Biochemist: The target is a DUF1871 domain-containing protein from Bacilli.

Target sequence: MNQMDNIEMNQKCVHLLEQWDPFSYGTDSYSTETADVVAALQNIDDPTTLAKVIQRVYEYSFEQWIPFEQCVAIAYKLIAVKFEAKCII

Starting minibinder: NPPLSAVEQHELFKDIRRMAFRIIRLAKAGDGEEALRLLREFFREFRDQRELVREVLKDAASKVQ

Predicted complex (target, then binder):
């Protein structure tokens, strides 16, 4: 994976997480959470493991738990973007 | 004191926002005594970030139902 593909992958994932807006706070309300999740995505290929990270990251910032099935759904979308980026090369 | 690194600023913001949401939720749930106790501690702990603390509290108040 070259530098440009990894940058594009990260941008797509940030966009997906911003649009997800799980608390309806507005798409610009999650800058630290999206960064933390995308960082974790670099080293996680298992959607269930990523979902747990997502749930904890958002709970830390907002002291509110997102239902786990929602975290799993967004985790699968992020893993799909990551897998697509790896397969281009 | 030297300027905070980007990583340190990221973690500081997360800590401030967590505390702000906790305080606002307590206040809106009617636990004003605990909310006030934490608010005093919040301003003491983060006295070097006073403007940020105010901004984040205002933001949390607009978001928590």
């Amino acid at each position: 994976m070259n530098q440009m593909d990894n940058i594009e992958m990260n941008q797509k994932c940030v966009h997906l997480l911003e649009q997800w807006d799980p608390f309806s706070y507005g798409t610009d309300s999650y800058s630290t959470e999206t960064a933390d999740v995308v960082a974790a995505l670099q080293n996680i290929d298992d959607p269930t493991t990523l979902a747990k990270v997502i749930q904890r990251v958002y709970e830390y910032s907002f002291e509110q738990w997102i239902p786990f099935e929602q975290c799993v759904a967004i985790a699968y979308k992020l893993i799909a973007v990551k897998f697509e980026a790896k397969c281009i090369i | 004191n030297p300027p905070l690194s980007a990583v340190e600023q990221h973690e500081l913001f997360k800590d401030i926002r967590r505390m702000a949401f906790r305080i606002i939720r307590l206040a809106k749930a009617g636990d004003g005594e605990e909310a006030l106790r934490l608010l005093r501690e919040f301003f003491r702990e983060f006295r070097d970030q006073r403007e940020l603390v105010r901004e984040v509290l205002k933001d949390a108040a607009s978001k928590v139902q």

The structures, and every verdict on whether a change strengthens, weakens or maintains binding, come from computation rather than measurement.

What happens with leucine in place of the binder's Arg22?

Structural biologist: Predicted affinity falls sharply, and the binder has no reliable placement. Arg22, in helix 1, lies against the target's Glu63. Leucine probably suits that acidic neighbor less than a long, positive side chain does. The starting design remains the running best.

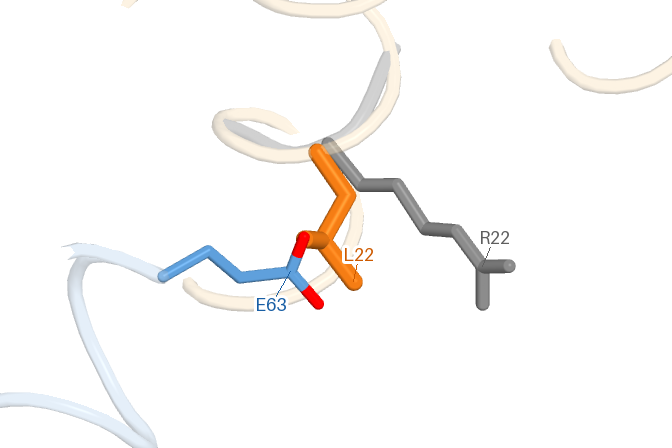
Leucine in place of Arg22, superimposed near the target's Glu63, with the old side chain gray, the new one orange and target residues blue. Dashes in these pictures mark polar contacts in a single prediction; some don't hold up in repeat predictions, and the text doesn't count them.

Biochemist: What about lysine in place of Arg17 and Arg22, leucine in place of Phe21 and asparagine in place of Arg25?

Structural biologist: Predicted affinity decreases greatly, leaving the binding mode uncertain. These helix 1 residues normally reach the target's Thr32 and Glu33 (Arg17), Tyr25 and Phe62 (Phe21), Glu63 (Arg22), and Tyr25, Phe62 and Gln64 (Arg25). Smaller side chains may fall short, but no single change can be blamed.

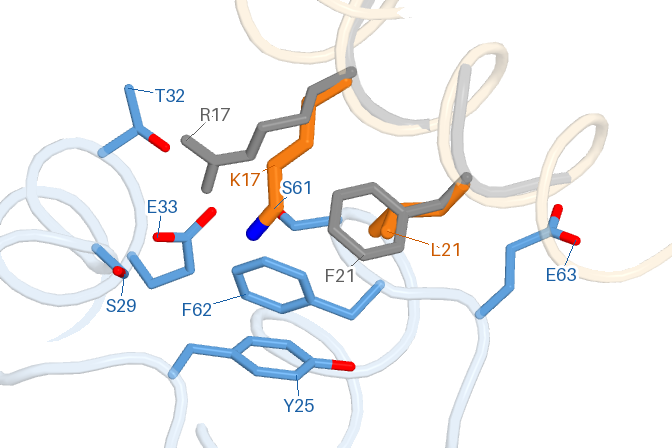
Lysine in place of Arg17 and leucine in place of Phe21, superimposed near the target's Tyr25, Thr32, Glu33 and Phe62.

Biochemist: And isoleucine in place of the binder's Lys63, in helix 3?

Structural biologist: Predicted affinity rises, making this the running best. Lysine touches the target's Tyr25 and hydrogen-bonds to its Ser29. Isoleucine gives up that bond and nestles against both, plausibly a good nonpolar fit beside the ring. The binder's Arg25 also gains a salt bridge to the target's Glu63, though some packing along helix 1 is lost.

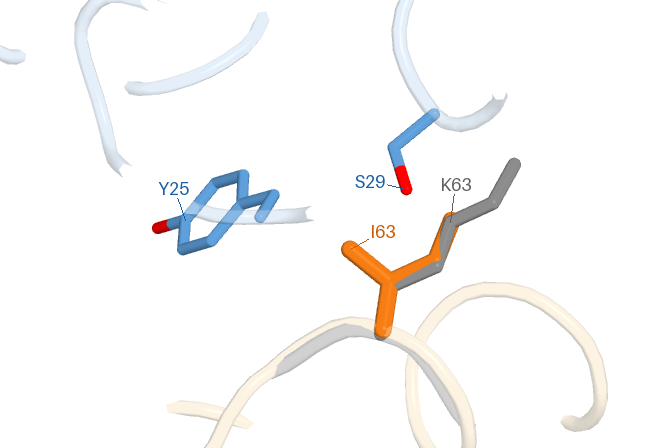
Isoleucine in place of Lys63, superimposed beside the target's Tyr25 and Ser29.

Biochemist: With Ile63 carried forward, how does lysine in place of Arg17 fare?

Structural biologist: Predicted affinity falls. Lysine keeps arginine's hydrogen bond to the target's Ser29 backbone and salt bridge to Glu33, even adding a hydrogen bond to Thr32 and contact with Ser61 and Phe62. The cost may lie elsewhere: the binder's Arg25 loses its salt bridge, and Ile63 leaves the target's Ser29.

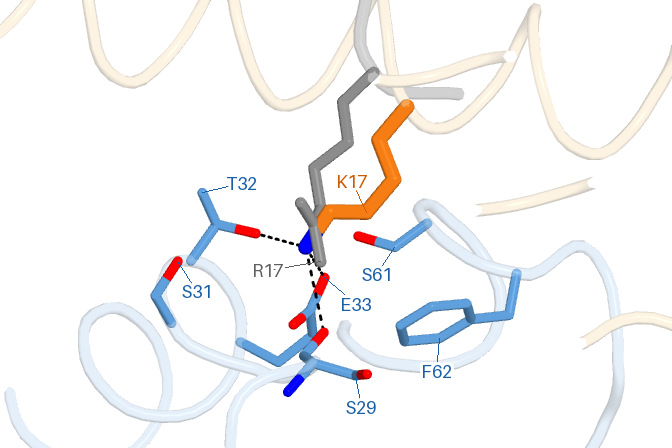
Lysine in place of Arg17, with the target's Ser29, Thr32, Glu33, Ser61 and Phe62.

Biochemist: Suppose the binder has histidine in place of Arg18, threonine in place of Ile63, and tryptophan in place of both Phe21 and Gln65.

Structural biologist: There is a large decrease in predicted affinity, with no dependable docking. Arg18 ordinarily hydrogen-bonds to the target's Tyr60 backbone and pairs with Glu63, which a shorter, mostly neutral histidine would struggle to do. Tryptophan might crowd the target's Phe62, and threonine offers Tyr25 less nonpolar surface. Gln65, in the binder's tail, only grazes the target's Ser24. Their effects cannot be separated.

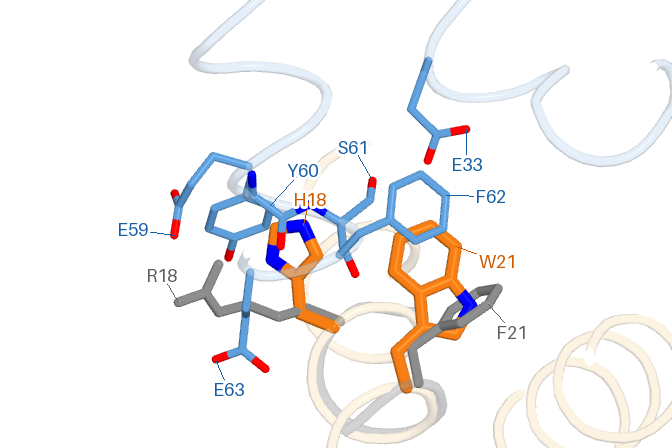
Histidine in place of Arg18 and tryptophan in place of Phe21, superimposed near the target's Tyr60, Phe62 and Glu63.

Biochemist: What comes of lysine in place of Asp15, valine in place of Leu26 and leucine in place of Phe42?

Structural biologist: Predicted affinity increases, and all three enter the running best. The contacts don't explain it: Asp15 hydrogen-bonds to the target's Tyr60, which lysine merely brushes, and binder positions 26 and 42 make no lasting contact before or after. Extra positive charge may suit this acidic surface, but that change is not isolated.

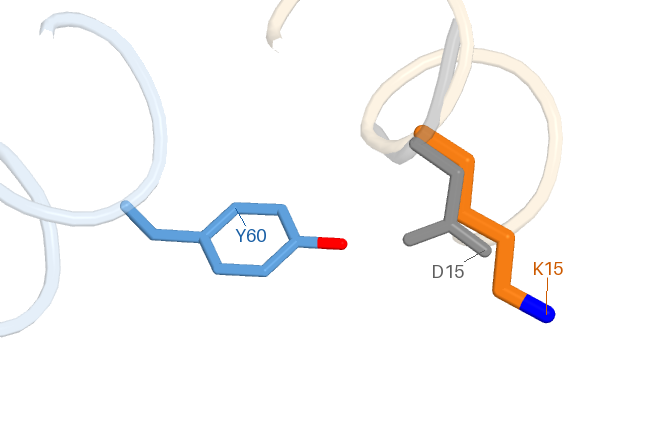
Lysine in place of Asp15, near the target's Tyr60.

Biochemist: On that background, what does lysine in place of Arg17 do?

Structural biologist: Predicted affinity decreases. Lysine holds on to the target's Ser29 and Glu33, hydrogen-bonds to Thr32 and touches Phe62. The binder's Ile63 again loses contact with the target's Ser29, so a small shift in seating may outweigh the local gains.

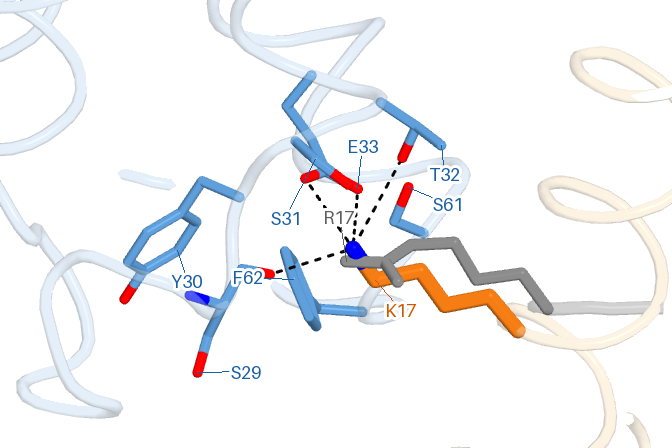
Lysine in place of Arg17, among the target's Ser29, Thr32, Glu33 and Phe62.

Biochemist: And lysine in place of both Arg17 and Ile63, with phenylalanine in place of Ala27?

Structural biologist: Predicted affinity falls, so the running best stands. Lys17 bonds to the target's Thr32 and Glu33 but loses the Ser29 backbone. Lys63 touches the target's Tyr25 and hydrogen-bonds to Ser29, while position 27 stays off the interface. The binder's Arg25 loses its salt bridge, which may contribute.

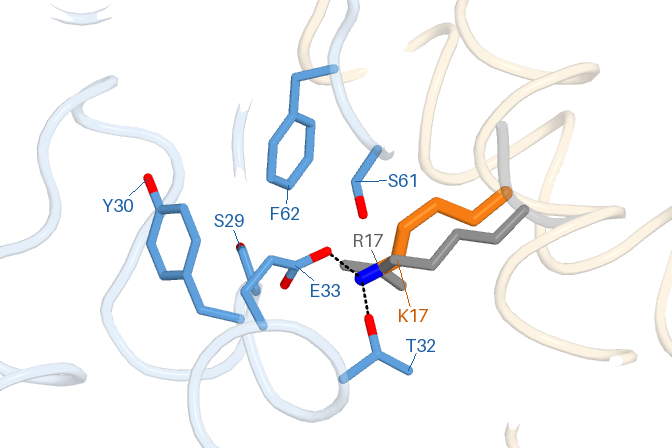
Lysine in place of Arg17, shown with the target's Ser29, Thr32, Glu33 and Phe62.

Biochemist: How about lysine in place of Arg18, alone?

Structural biologist: Predicted affinity falls steeply, and no trustworthy complex emerges. Arg18 lies along the target's Tyr60 and Glu63, bonding to the backbone of one and the carboxylate of the other. Lysine preserves the charge, so arginine's reach and broad, hydrogen-bonding guanidinium group seem to be what matter.

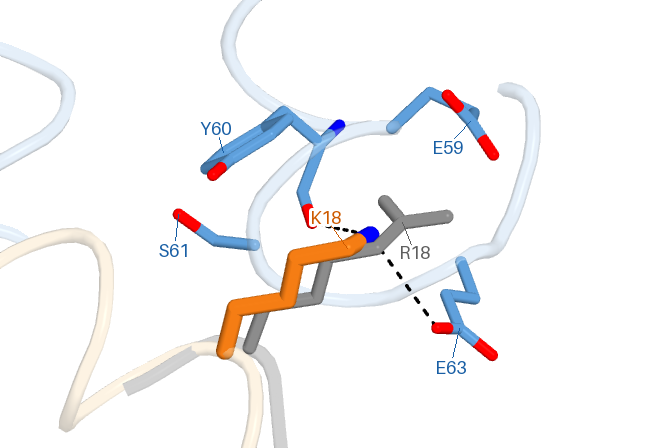
Lysine in place of Arg18, near the target's Glu59, Tyr60 and Glu63.

Biochemist: What about arginine in place of Phe13, in helix 1?

Structural biologist: Predicted affinity decreases. The phenylalanine ring rests on the target's Thr32, whereas arginine hardly reaches it, and the binder's Lys14 slips off that threonine too. This spot appears to prefer a nonpolar cover to more charge.

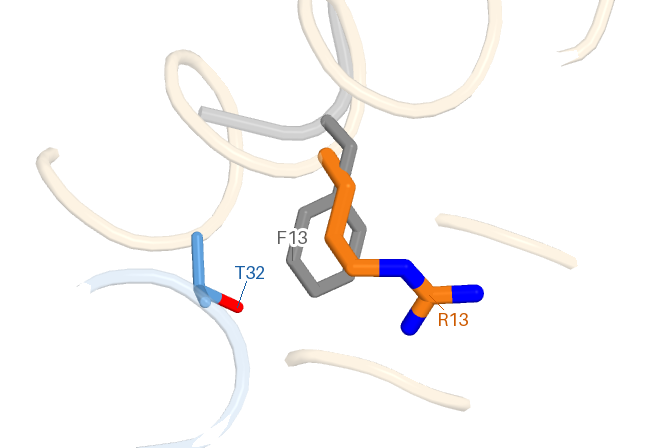
Arginine in place of Phe13, beside the target's Thr32.

Biochemist: Take isoleucine in place of Phe13, glutamine in place of Arg17, glutamate in place of Arg18 and lysine in place of Ile63.

Structural biologist: Predicted affinity falls a long way, and the binder's position is unresolved. Glutamine cannot keep the salt bridge to the target's Glu33, and glutamate would face the like charge of its Glu63. Either could be costly, though packing against the target's Thr32 and Tyr25 may be altered too.

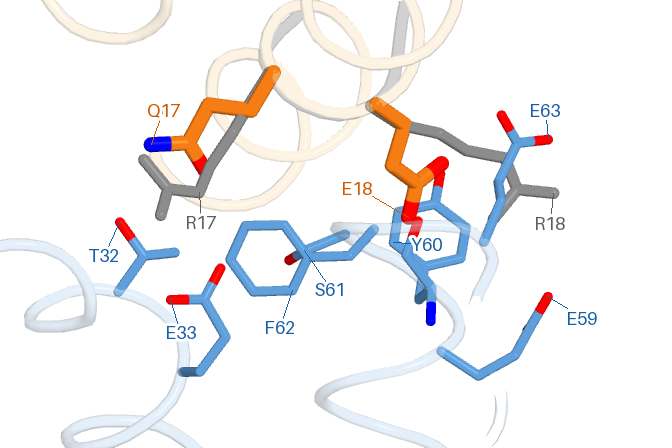
Glutamine in place of Arg17 and glutamate in place of Arg18, superimposed near the target's Glu33, Tyr60 and Glu63.

Biochemist: And aspartate in place of Arg18, tryptophan in place of Phe21 and glutamine in place of Arg22?

Structural biologist: Predicted affinity decreases drastically, without a credible bound arrangement. Both arginines form salt bridges to the target's Glu63 in the running best. Removing them and adding an acid probably turns attraction into repulsion. Tryptophan's own effect beside the target's Phe62 is unknown.

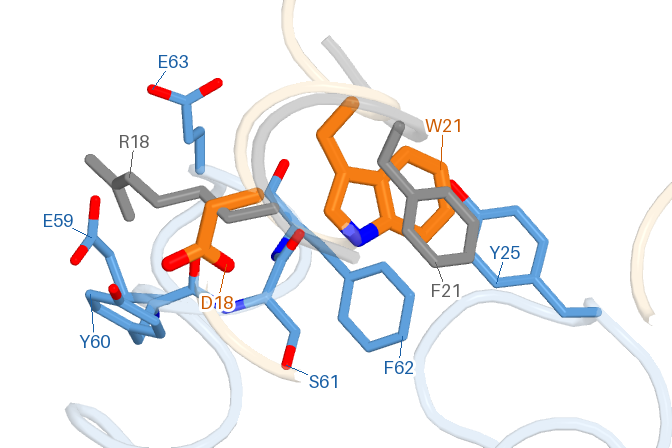
Aspartate in place of Arg18 and tryptophan in place of Phe21, superimposed near the target's Tyr60, Phe62 and Glu63.

Biochemist: What of glutamate in place of Arg17, lysine in place of Arg18 and leucine in place of Ile63?

Structural biologist: The fall in predicted affinity is large, and the docking is doubtful. Lys18 is already very damaging alone, and Glu17 would put an acid beside the target's Glu33, arginine's former partner. That leaves no way to judge leucine against the target's Tyr25 and Ser29.

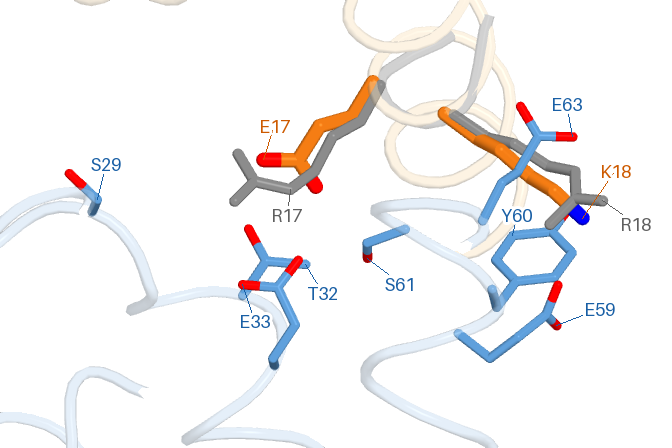
Glutamate in place of Arg17 and lysine in place of Arg18, superimposed near the target's Glu33, Tyr60 and Glu63.

Biochemist: How does the binder fare with glutamate in place of Gln9, serine in place of Ala20, and lysine in place of both Arg17 and Ile63?

Structural biologist: Predicted affinity rises, and this becomes the running best. Lys17 retains the bonds to the target's Ser29 backbone and Glu33, adding a hydrogen bond to Thr32 and contact with Phe62. Lys63 lies against the target's Tyr25, hydrogen-bonds to Ser29 and now forms a salt bridge with Asp28. The same lysines fare worse in the Phe27 design, so context seems to matter. Glu9 and Ser20 have no persistent target contact and might help indirectly, but no change earns the credit alone.

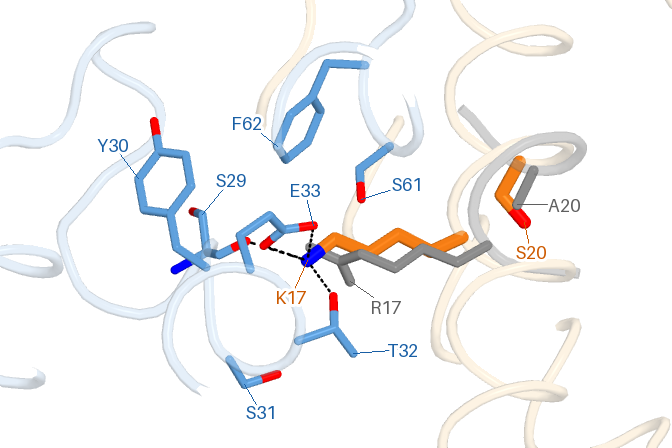
Lysine in place of Arg17 and serine in place of Ala20, with the target's Ser29, Thr32, Glu33 and Phe62.

Biochemist: Keeping those, what about arginine in place of Lys14?

Structural biologist: Predicted affinity decreases sharply. Its own contacts don't show why, since arginine, like lysine, touches the target's Thr32 and Tyr60 and pairs with Asp36. The bulkier tip may disturb its neighbors: the binder's Phe13 loses contact with Thr32, Lys17 loses its hydrogen bond there, and Arg25 loses its salt bridge.

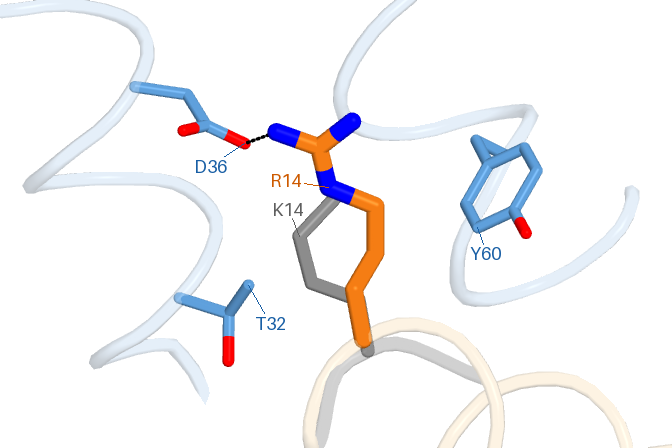
Arginine in place of Lys14, among the target's Thr32, Asp36 and Tyr60.

Biochemist: And alanine in place of Lys14, methionine in place of Arg18, tryptophan in place of Phe21 and glutamate in place of Lys63?

Structural biologist: Predicted affinity falls heavily, with no convincing placement. The design removes the positive partners that these positions offer the target's Asp36, Glu63 and Asp28, and enlarges the ring against its Tyr25 and Phe62. The lost salt bridges are a likely cause, though the changes are confounded.

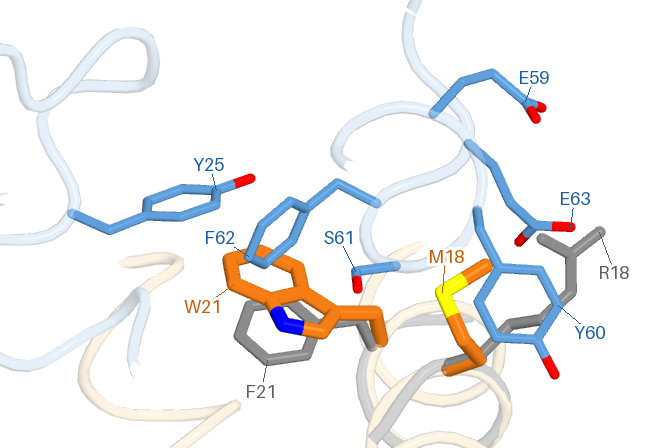
Methionine in place of Arg18 and tryptophan in place of Phe21, superimposed near the target's Tyr25, Tyr60, Phe62 and Glu63.

Biochemist: Which design is best overall?

Structural biologist: The one carrying Glu9, Lys15, Lys17, Ser20, Val26 and Leu42, with the original Lys63 restored. Its predicted affinity is far above the starting design's, and its interface is modelled with confidence.

Final sequence: NPPLSAVEEHELFKKIKRMSFRIIRVAKAGDGEEALRLLRELFREFRDQRELVREVLKDAASKVQ

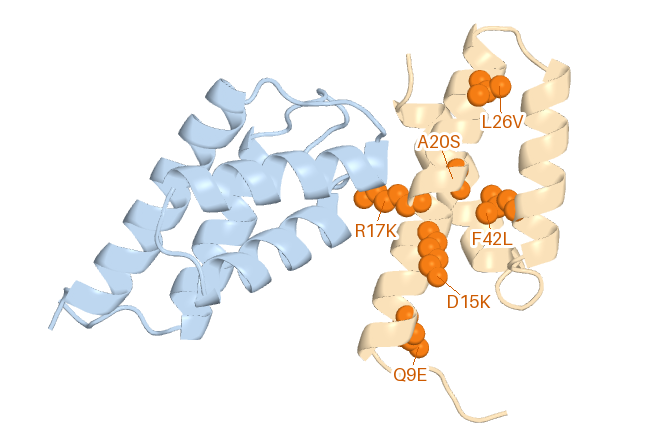
The final complex, with the target pale blue, the binder pale orange and side chains that differ from the start as orange spheres.

Biochemist: So what does this target want from a binder?

Structural biologist: The predictions favor positive side chains along helix 1, matched to the target's acids in shape as well as charge. Position 14 wants lysine for the target's Asp36, which the binder's His10 also hydrogen-bonds. Position 18 wants arginine for the target's Tyr60 backbone and Glu63, with the binder's Arg22 and Arg25 joining it at that glutamate. The binder's Phe13 covers the target's Thr32, and Phe21 meets its Tyr25 and Phe62, although position 21 is never varied alone.

Two binder positions depend on context. At 17, facing the target's Glu33, arginine is favored when it is the only difference, yet lysine serves in the best combination. At 63, isoleucine is favored over lysine alone, but lysine features in the best design, where it reaches the target's Asp28.

The predictions argue against leucine at 22, arginine at 13, combinations that put acids or neutral residues in place of the salt-bridging side chains, and treating lysine and arginine as interchangeable.